User: The target is a Mesorhizobium metallophosphoesterase: MFFKPPVPATEYDVDTDCYSWDWGGLHLVQTHRFAGDTGHGAVSSLPWLKQDLATYAADGRPVILFQHYGWDTFSVERWDPAKRTYDDDGAGAPHWWSEADRQAMLAALKGYNVIAIFHGHQHEVPLIYKSDGLDLFKPKAAYMGGFALVRVTGDGMDVVLGEAAGDRGGVKFTSAFSKSLSL

The starting design is a 65-residue minibinder: FEFDVRVYERRDRDGRPYYEFIVRVGDDVLTINVPDDADGVVAFPYDTDDPDNHVFVFVSFDDDN

The predicted pose of the binder on its target:
């Protein structure tokens, strides 16, 4: 089940179900598994992403991406060279992205002010990390009570990763990140 | 950046589990209900009184557990 846009989308691609929206000077993009995914007969969203960023983010505004796969060890180091794929997700097909897919997406993002990518995939270990000049955020999976709480202002971005602790509504905060922004 | 978060595992009227996230940012409270069978990733934006203060909650779902 793909989530619908949380507000009216600025752009929605009917072929890929990827979408973007503007929110007070931010441009936010949902690319599902990753931009350029052709797995299971999917149409690549890379041309759409390139056009979307060129249309709405060429002025240098902050861009935030949301996707399933990341650049963390789980996503990039589980490649099986004998099978030419990553471990399958239990559905009998590879769902992780190759180095070529990752490089194509990095090329599409080059020159834009991508301030964060939020992603999932690995369920259990929350991470805040940097890869290829990008700041990346992976909370624990939601079914385990994980979340990221994010605040963006004209001055900066704050991120906190947290998770449920116990059965009485308590939470545990695992990581925090802050950076300054220039708009 | 002041916040308080509570996370409850709940059941709806049909007995289906979901998570209720109650997030306080300053004096504001945001409540989010997230089904445990959701697939993909999603951001839940929260409109504050300050249009330059963008708050959202990001959660990730995965059906390969």
């Amino acid at each position: 089940m793909f989530f619908k846009p949380p507000v009216p989308a600025t752009e929605y691609d009917v072929d890929t179900d990827c979408y973007s929206w503007d929110w007070g000077g931010l441009h936010l993009v949902q690319t599902h598994r990753f931009a350029g995914d052709t797995g299971h007969g999917a149409v690549s969203s890379l041309p759409w992403l390139k056009q979307d960023l060129a249309t709405y983010a060429a002025d240098g505004r902050p861009v935030i991406l949301f996707q399933h796969y990341g650049w963390d060890t789980f996503s990039v180091e589980r490649w099986d060279p004998a099978k030419r794929t990553y471990d399958d997700d239990g559905a009998g097909a590879p769902h992780w992205w190759s180095e070529a897919d990752r490089q194509a997406m990095l090329a599409a993002l080059k020159g834009y002010n991508v301030i964060a990518i939020f992603h999932g995939h690995q369920h259990e270990v929350p991470l805040i990390y940097k890869s290829d000049g990008l700041d990346l955020f992976k909370p624990k999976a939601a079914y385990m009570g994980g979340f990221a709480l994010v605040r963006v202002t004209g001055d900066g971005m704050d991120v906190v990763l947290g998770e449920a602790a116990g059965d009485r509504g308590g939470v545990k905060f695992t990581s925090a990140f802050s950076k300054s922004l220039s708009l | 950046f002041e916040f308080d978060v509570r996370v409850y595992e709940r059941r709806d009227r049909d007995g289906r589990p979901y998570y209720e996230f109650i997030v306080r940012v300053g004096d504001d409270v945001l409540t989010i209900n997230v089904p445990d069978d959701a697939d993909g990733v999603v951001a839940f934006p929260y409109d504050t009184d300050d249009p330059d203060n963008h708050v959202f909650v990001f959660v990730s779902f995965d059906d390969d557990n």

Where does it sit?

Advisor: Every structure here is computed, and each verdict on binding comes from a prediction, not a measurement. The binder's fifth strand pairs with the target strand around A148–V152 and lays side chains against target W23, F66 and F118. Its first two strands cover target F147 and L149.

User: What does F61N do as a first step?

Advisor: Predicted binding is stronger. In this binder loop, phenylalanine only rests against target A142. Asparagine touches A142 and Y143 and hydrogen-bonds to both backbones, which probably suit a polar partner. This variant becomes the parent sequence, on which substitutions are made until another outranks it.

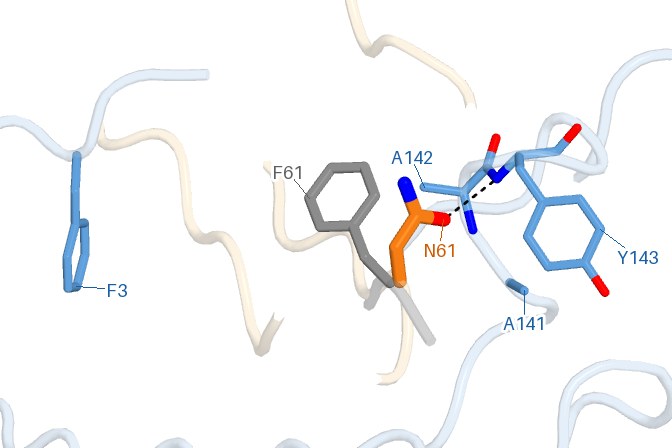
F61N near target A142 and Y143, with the old side chain gray, the new one orange and target residues blue. Here and below, any dashes link polar atoms that lie close in one sampled model; the text counts only contacts that most of the models share.

User: And A43L with D62N?

Advisor: The pair is predicted to impair binding and is dropped. On strand four, leucine trades alanine's contacts with target F3 and F66 for P6, W21 and W23. Loop residue 62 loses its charge and its side-chain hydrogen bonds to target H68, H121 and H123. Either substitution could be responsible.

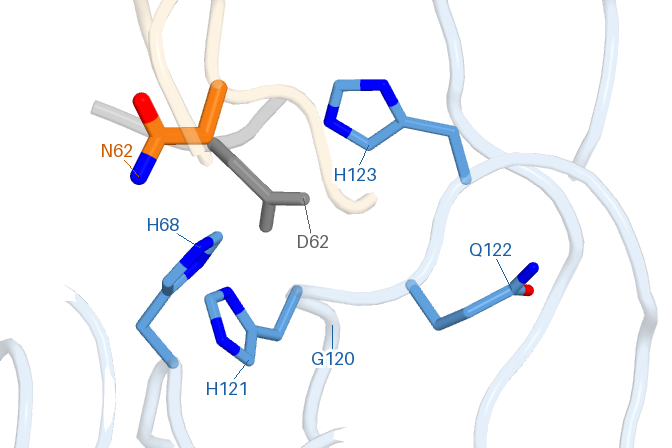
D62N with target H68, H121 and H123.

User: What about Y8F?

Advisor: It is less likely to bind, by the model, so tyrosine stays. Both rings on strand one lie against target R168 and G169. Binder F21 and A43 lose contacts elsewhere, but nothing local explains the hydroxyl's value.

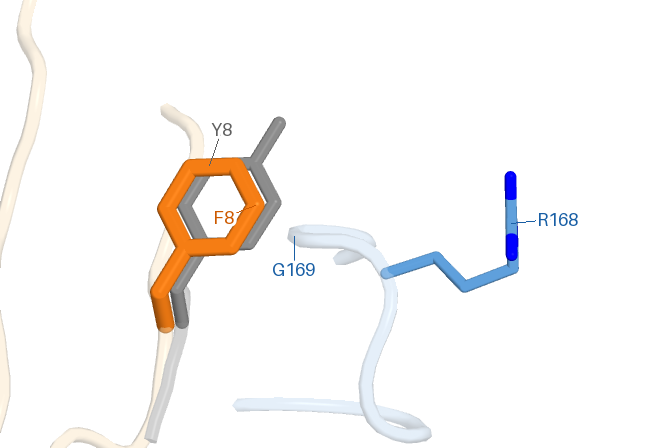
Y8F beside target R168 and G169.

User: How does F58I fare?

Advisor: Predicted binding is weaker, and F58 remains. From strand five, the ring reaches target F66, F118, H119, P139 and A148. Isoleucine keeps the backbone pairing and adds V150, but stops packing against the last three, while binder F56 loses target F66 and F118. That wider loosening may be the cost.

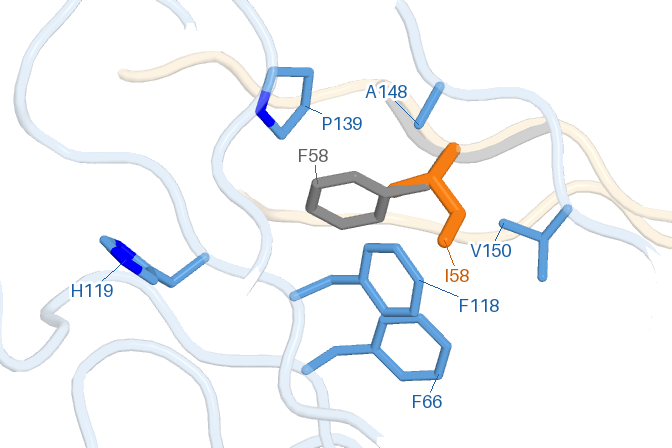
F58I among target F66, F118, H119 and P139.

User: What if F1W and V57Y come together?

Advisor: They are predicted to impair binding, so neither is kept. At the binder's tip, tryptophan retains target L149, R151 and D158 and adds V150. On strand five, tyrosine settles against target F147 and L149, which valine only grazes. These added contacts do not explain the result, and the two effects cannot be separated.

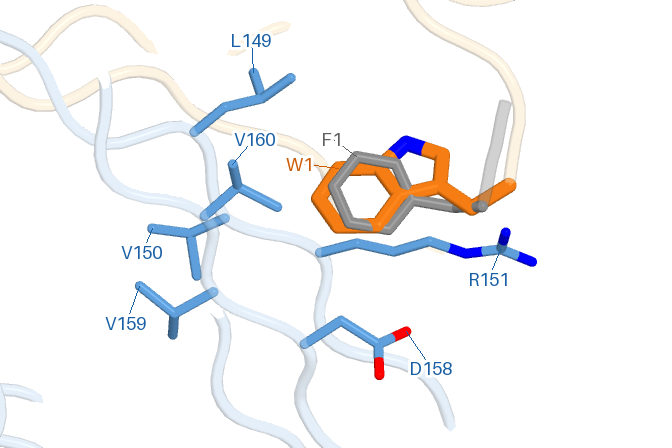
F1W near target L149, V150, R151 and D158.

User: And V59A?

Advisor: The model makes this less likely to bind, so valine stays. On strand five it packs against target A142 and F147, whereas alanine merely brushes A142 and G146. Losing two methyl groups plausibly leaves nonpolar surface uncovered.

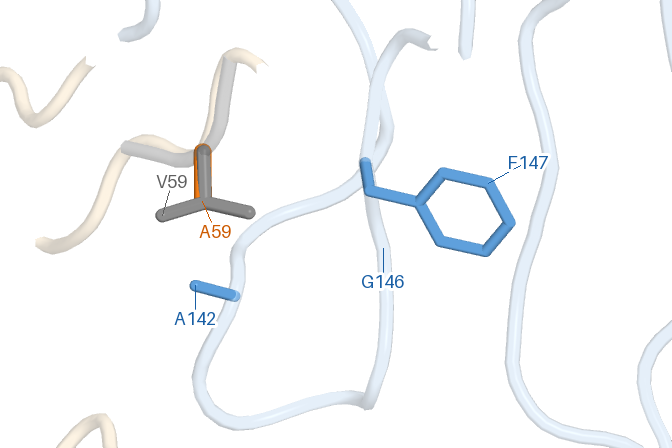
V59A with target A142, G146 and F147.

User: What does V5I do?

Advisor: Predicted binding is about the same, and the parent sequence stands. Isoleucine on strand one keeps target F147 but loses V171, so its extra carbon brings no evident benefit.

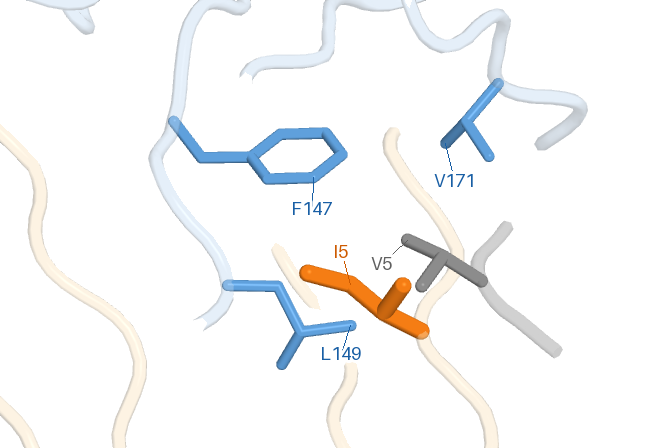
V5I beside target F147, L149 and V171.

User: How about S60T?

Advisor: It is about as likely to bind, by the model, and is not adopted. Threonine adds contacts with target G120 and P139. Both residues bond backbone to backbone with target A142, which may be this strand-five position's main job.

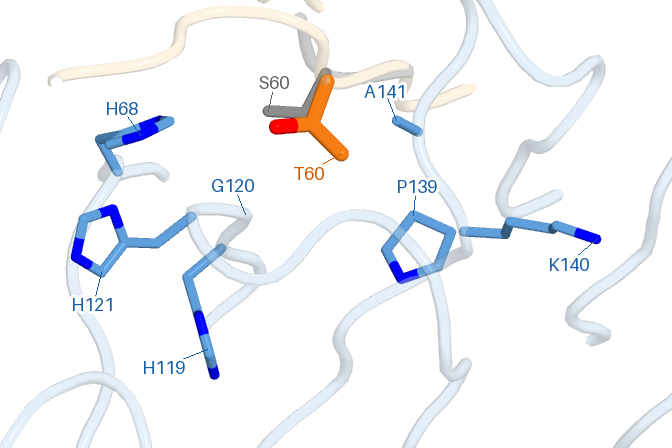
S60T near target G120 and P139.

User: And F56M?

Advisor: This step is predicted to impair binding, so F56 is retained. Methionine preserves the strand-five pairing and contacts with target W23, F66, F118 and V150, but loses I64. A flexible chain probably fills this aromatic pocket less well than a ring.

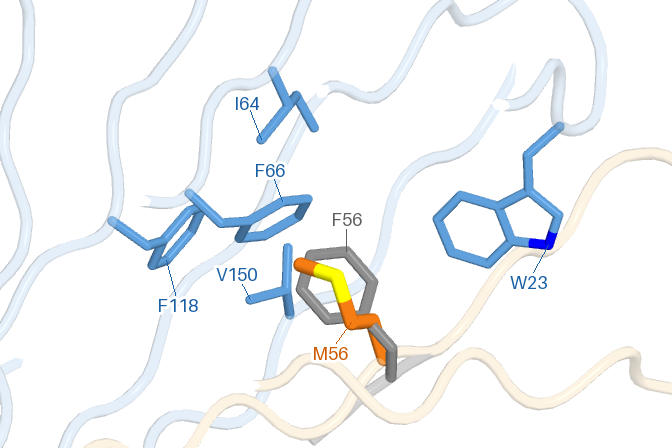
F56M among target W23, I64, F66, F118 and V150.

User: What happens with V42Q?

Advisor: It is predicted to improve binding and joins the parent sequence. Valine on strand four touches only target M1. Glutamine lies against target F2 and hydrogen-bonds to target Y19, suggesting that a longer side chain with a polar tip fits here.

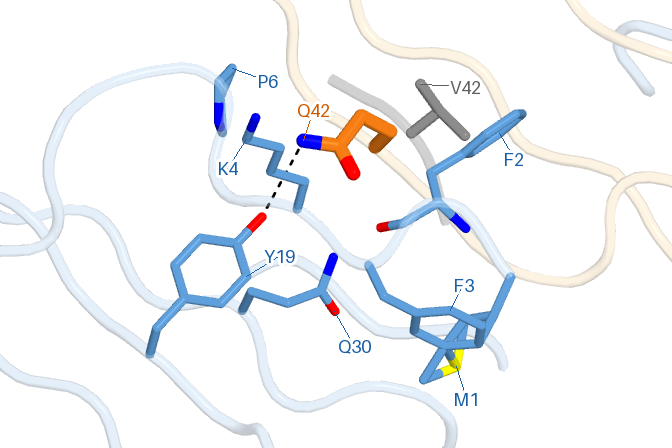
V42Q with target M1, F2 and Y19.

User: What about Y19R, on the binder?

Advisor: Predicted binding is stronger, so arginine is carried forward. Tyrosine on strand two just packs against target Y143. Arginine extends along Y143, M144 and G145 and hydrogen-bonds to the Y143 backbone, probably benefiting from both its reach and its donor groups.

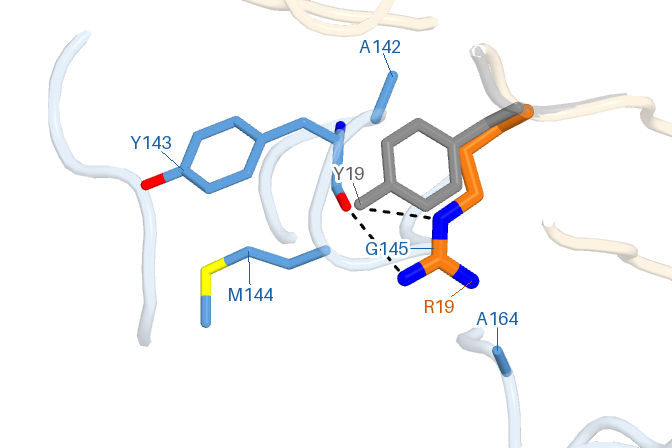
Y19R beside target Y143, M144 and G145.

User: And R19F together with G40L?

Advisor: That variant is less likely to bind, by the model, and is set aside. Phenylalanine covers the same target residues as arginine but cannot bond to the Y143 backbone. In the loop, L40 only skims target M1, much as glycine does, and neighbouring binder V41 loses its bond to target Q30. Either lost bond could matter, and neither substitution is tested alone.

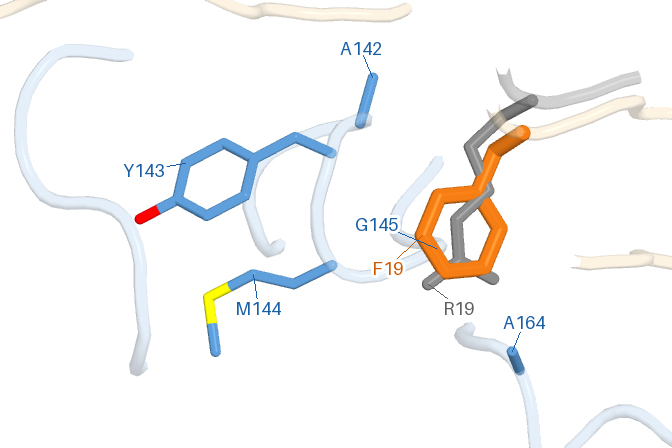
R19F near target Y143, M144 and G145.

User: How does F21L compare?

Advisor: There is little change in predicted binding, and F21 stays. Leucine on strand two gives up target A142, G145 and G146 but holds F147, perhaps the contact that counts.

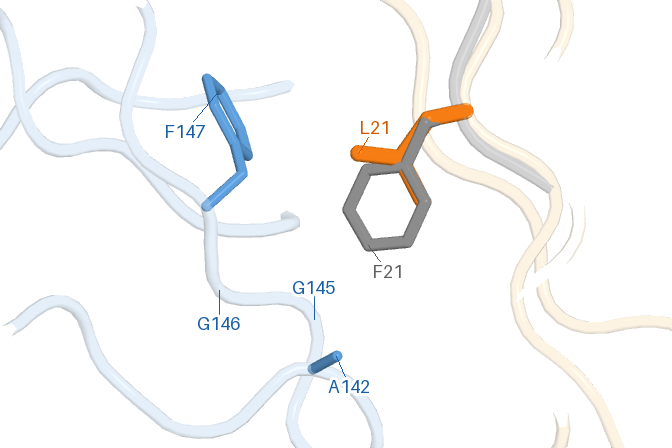
F21L with target A142, G145, G146 and F147.

User: And V41A?

Advisor: Predicted binding holds level, leaving the parent sequence as it is. Alanine on strand four sheds the packing against target F66 and Q67 but keeps the backbone hydrogen bond to Q30, so the larger side chain seems dispensable.

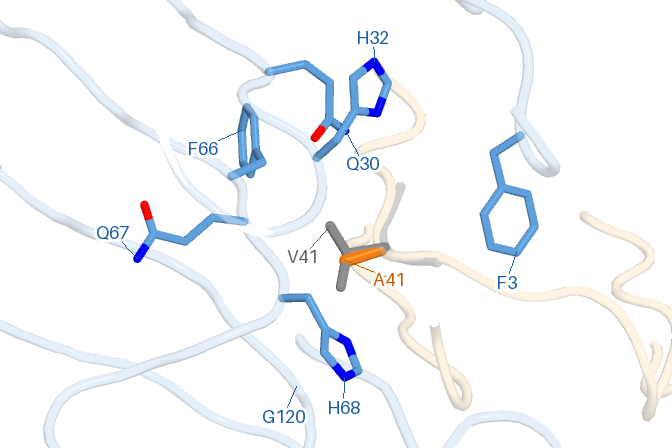
V41A near target Q30, F66 and Q67.

User: What does F58V give?

Advisor: It is roughly as likely to bind, by the model, and is not taken up. Valine keeps target F66, F118 and the backbone pairing, but no longer packs against H119, P139 or A148. Binder V41 now reaches target F118 and H119, possibly compensating. The parent sequence has changed since F58I, but size alone evidently cannot explain both outcomes.

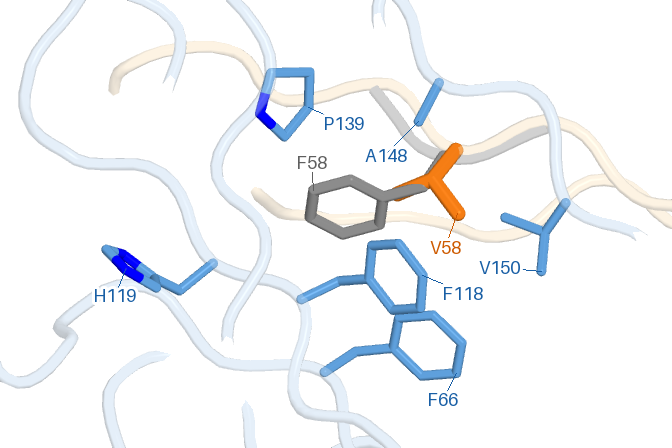
F58V among target F66, F118, H119 and P139.

User: What about Q42E?

Advisor: Predicted binding is essentially unchanged, so glutamine remains. Glutamate still touches target F2 and exchanges the bond to target Y19 for one to the backbone of target F3, apparently an even trade.

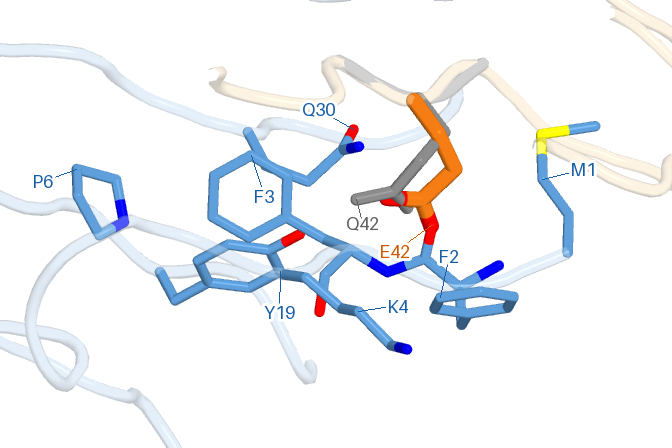
Q42E with target F2, F3 and Y19.

User: And Q42F?

Advisor: Here predicted binding is weaker, and Q42 again stays. Phenylalanine loses target F2 and Y19 and finds no lasting partner, while binder R19 loses its hold on target Y143. This fits a preference for a hydrogen-bonding side chain at 42.

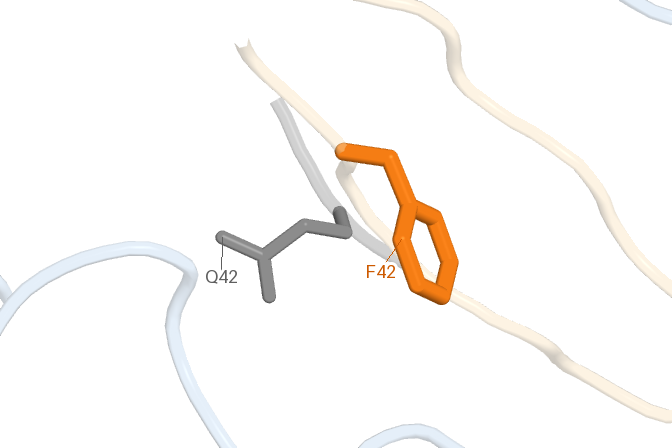
Q42F, with the old binder laid onto the new pose and no target residue close enough to draw.

User: How do Y46I and N53E fare together?

Advisor: They are predicted to improve binding, and both loop substitutions are kept. Residue 46 hardly meets target W23 in either form. At 53, asparagine rests against target R151, whereas glutamate also forms a salt bridge with it and touches T153. The charge pairing is a plausible cause, though no variant isolates it.

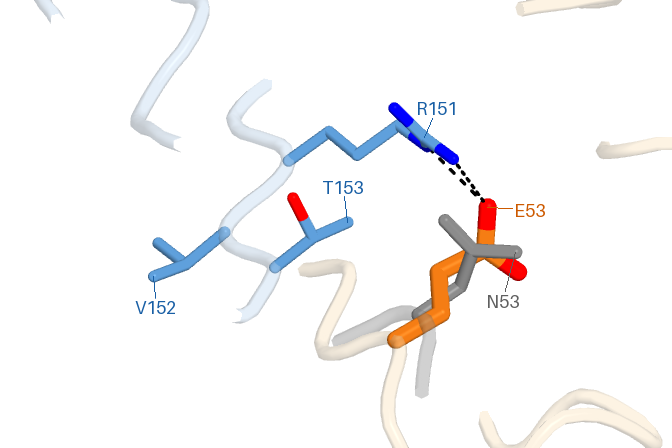
N53E beside target R151 and T153.

User: Which design ranks highest overall?

Advisor: The one carrying Y19R, V42Q, Y46I, N53E and F61N, whose interface is confidently modelled and whose predicted binding is far stronger than the start's: FEFDVRVYERRDRDGRPYREFIVRVGDDVLTINVPDDADGVQAFPIDTDDPDEHVFVFVSNDDDN

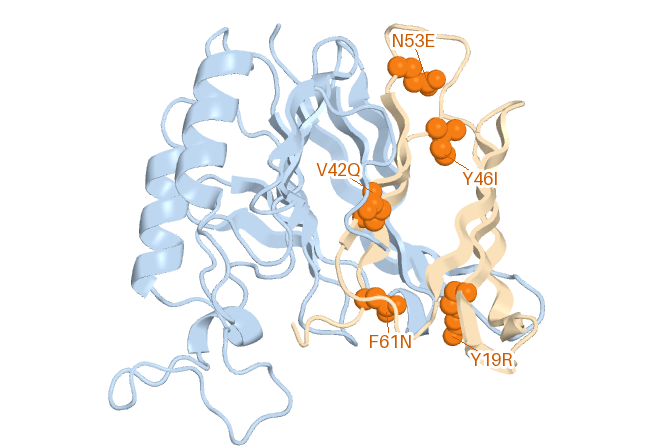
The final complex, target pale blue and binder pale orange, with side chains that differ from the start as orange spheres.

User: What does this target want from a binder?

Advisor: The predictions favor a paired strand with a nonpolar core: binder F56 in the pocket of target W23, I64 and F66, phenylalanine or valine at 58, and valine over alanine at 59. Hydrophobic residues at binder 1, 3, 5 and 21 cover target F147 and L149.

Around that core they favor polar partners: binder N61 and R19 for the target backbone at Y143, glutamine or glutamate at 42, and probably E53, tested only with I46, opposite target R151. Modest changes at binder 5, 21, 41 and 60 are tolerated.

They disfavor Y8F, Q42F, F56M and F58I, along with the pairs A43L/D62N, F1W/V57Y and R19F/G40L. Extra bulk alone is no reliable route to stronger predicted binding.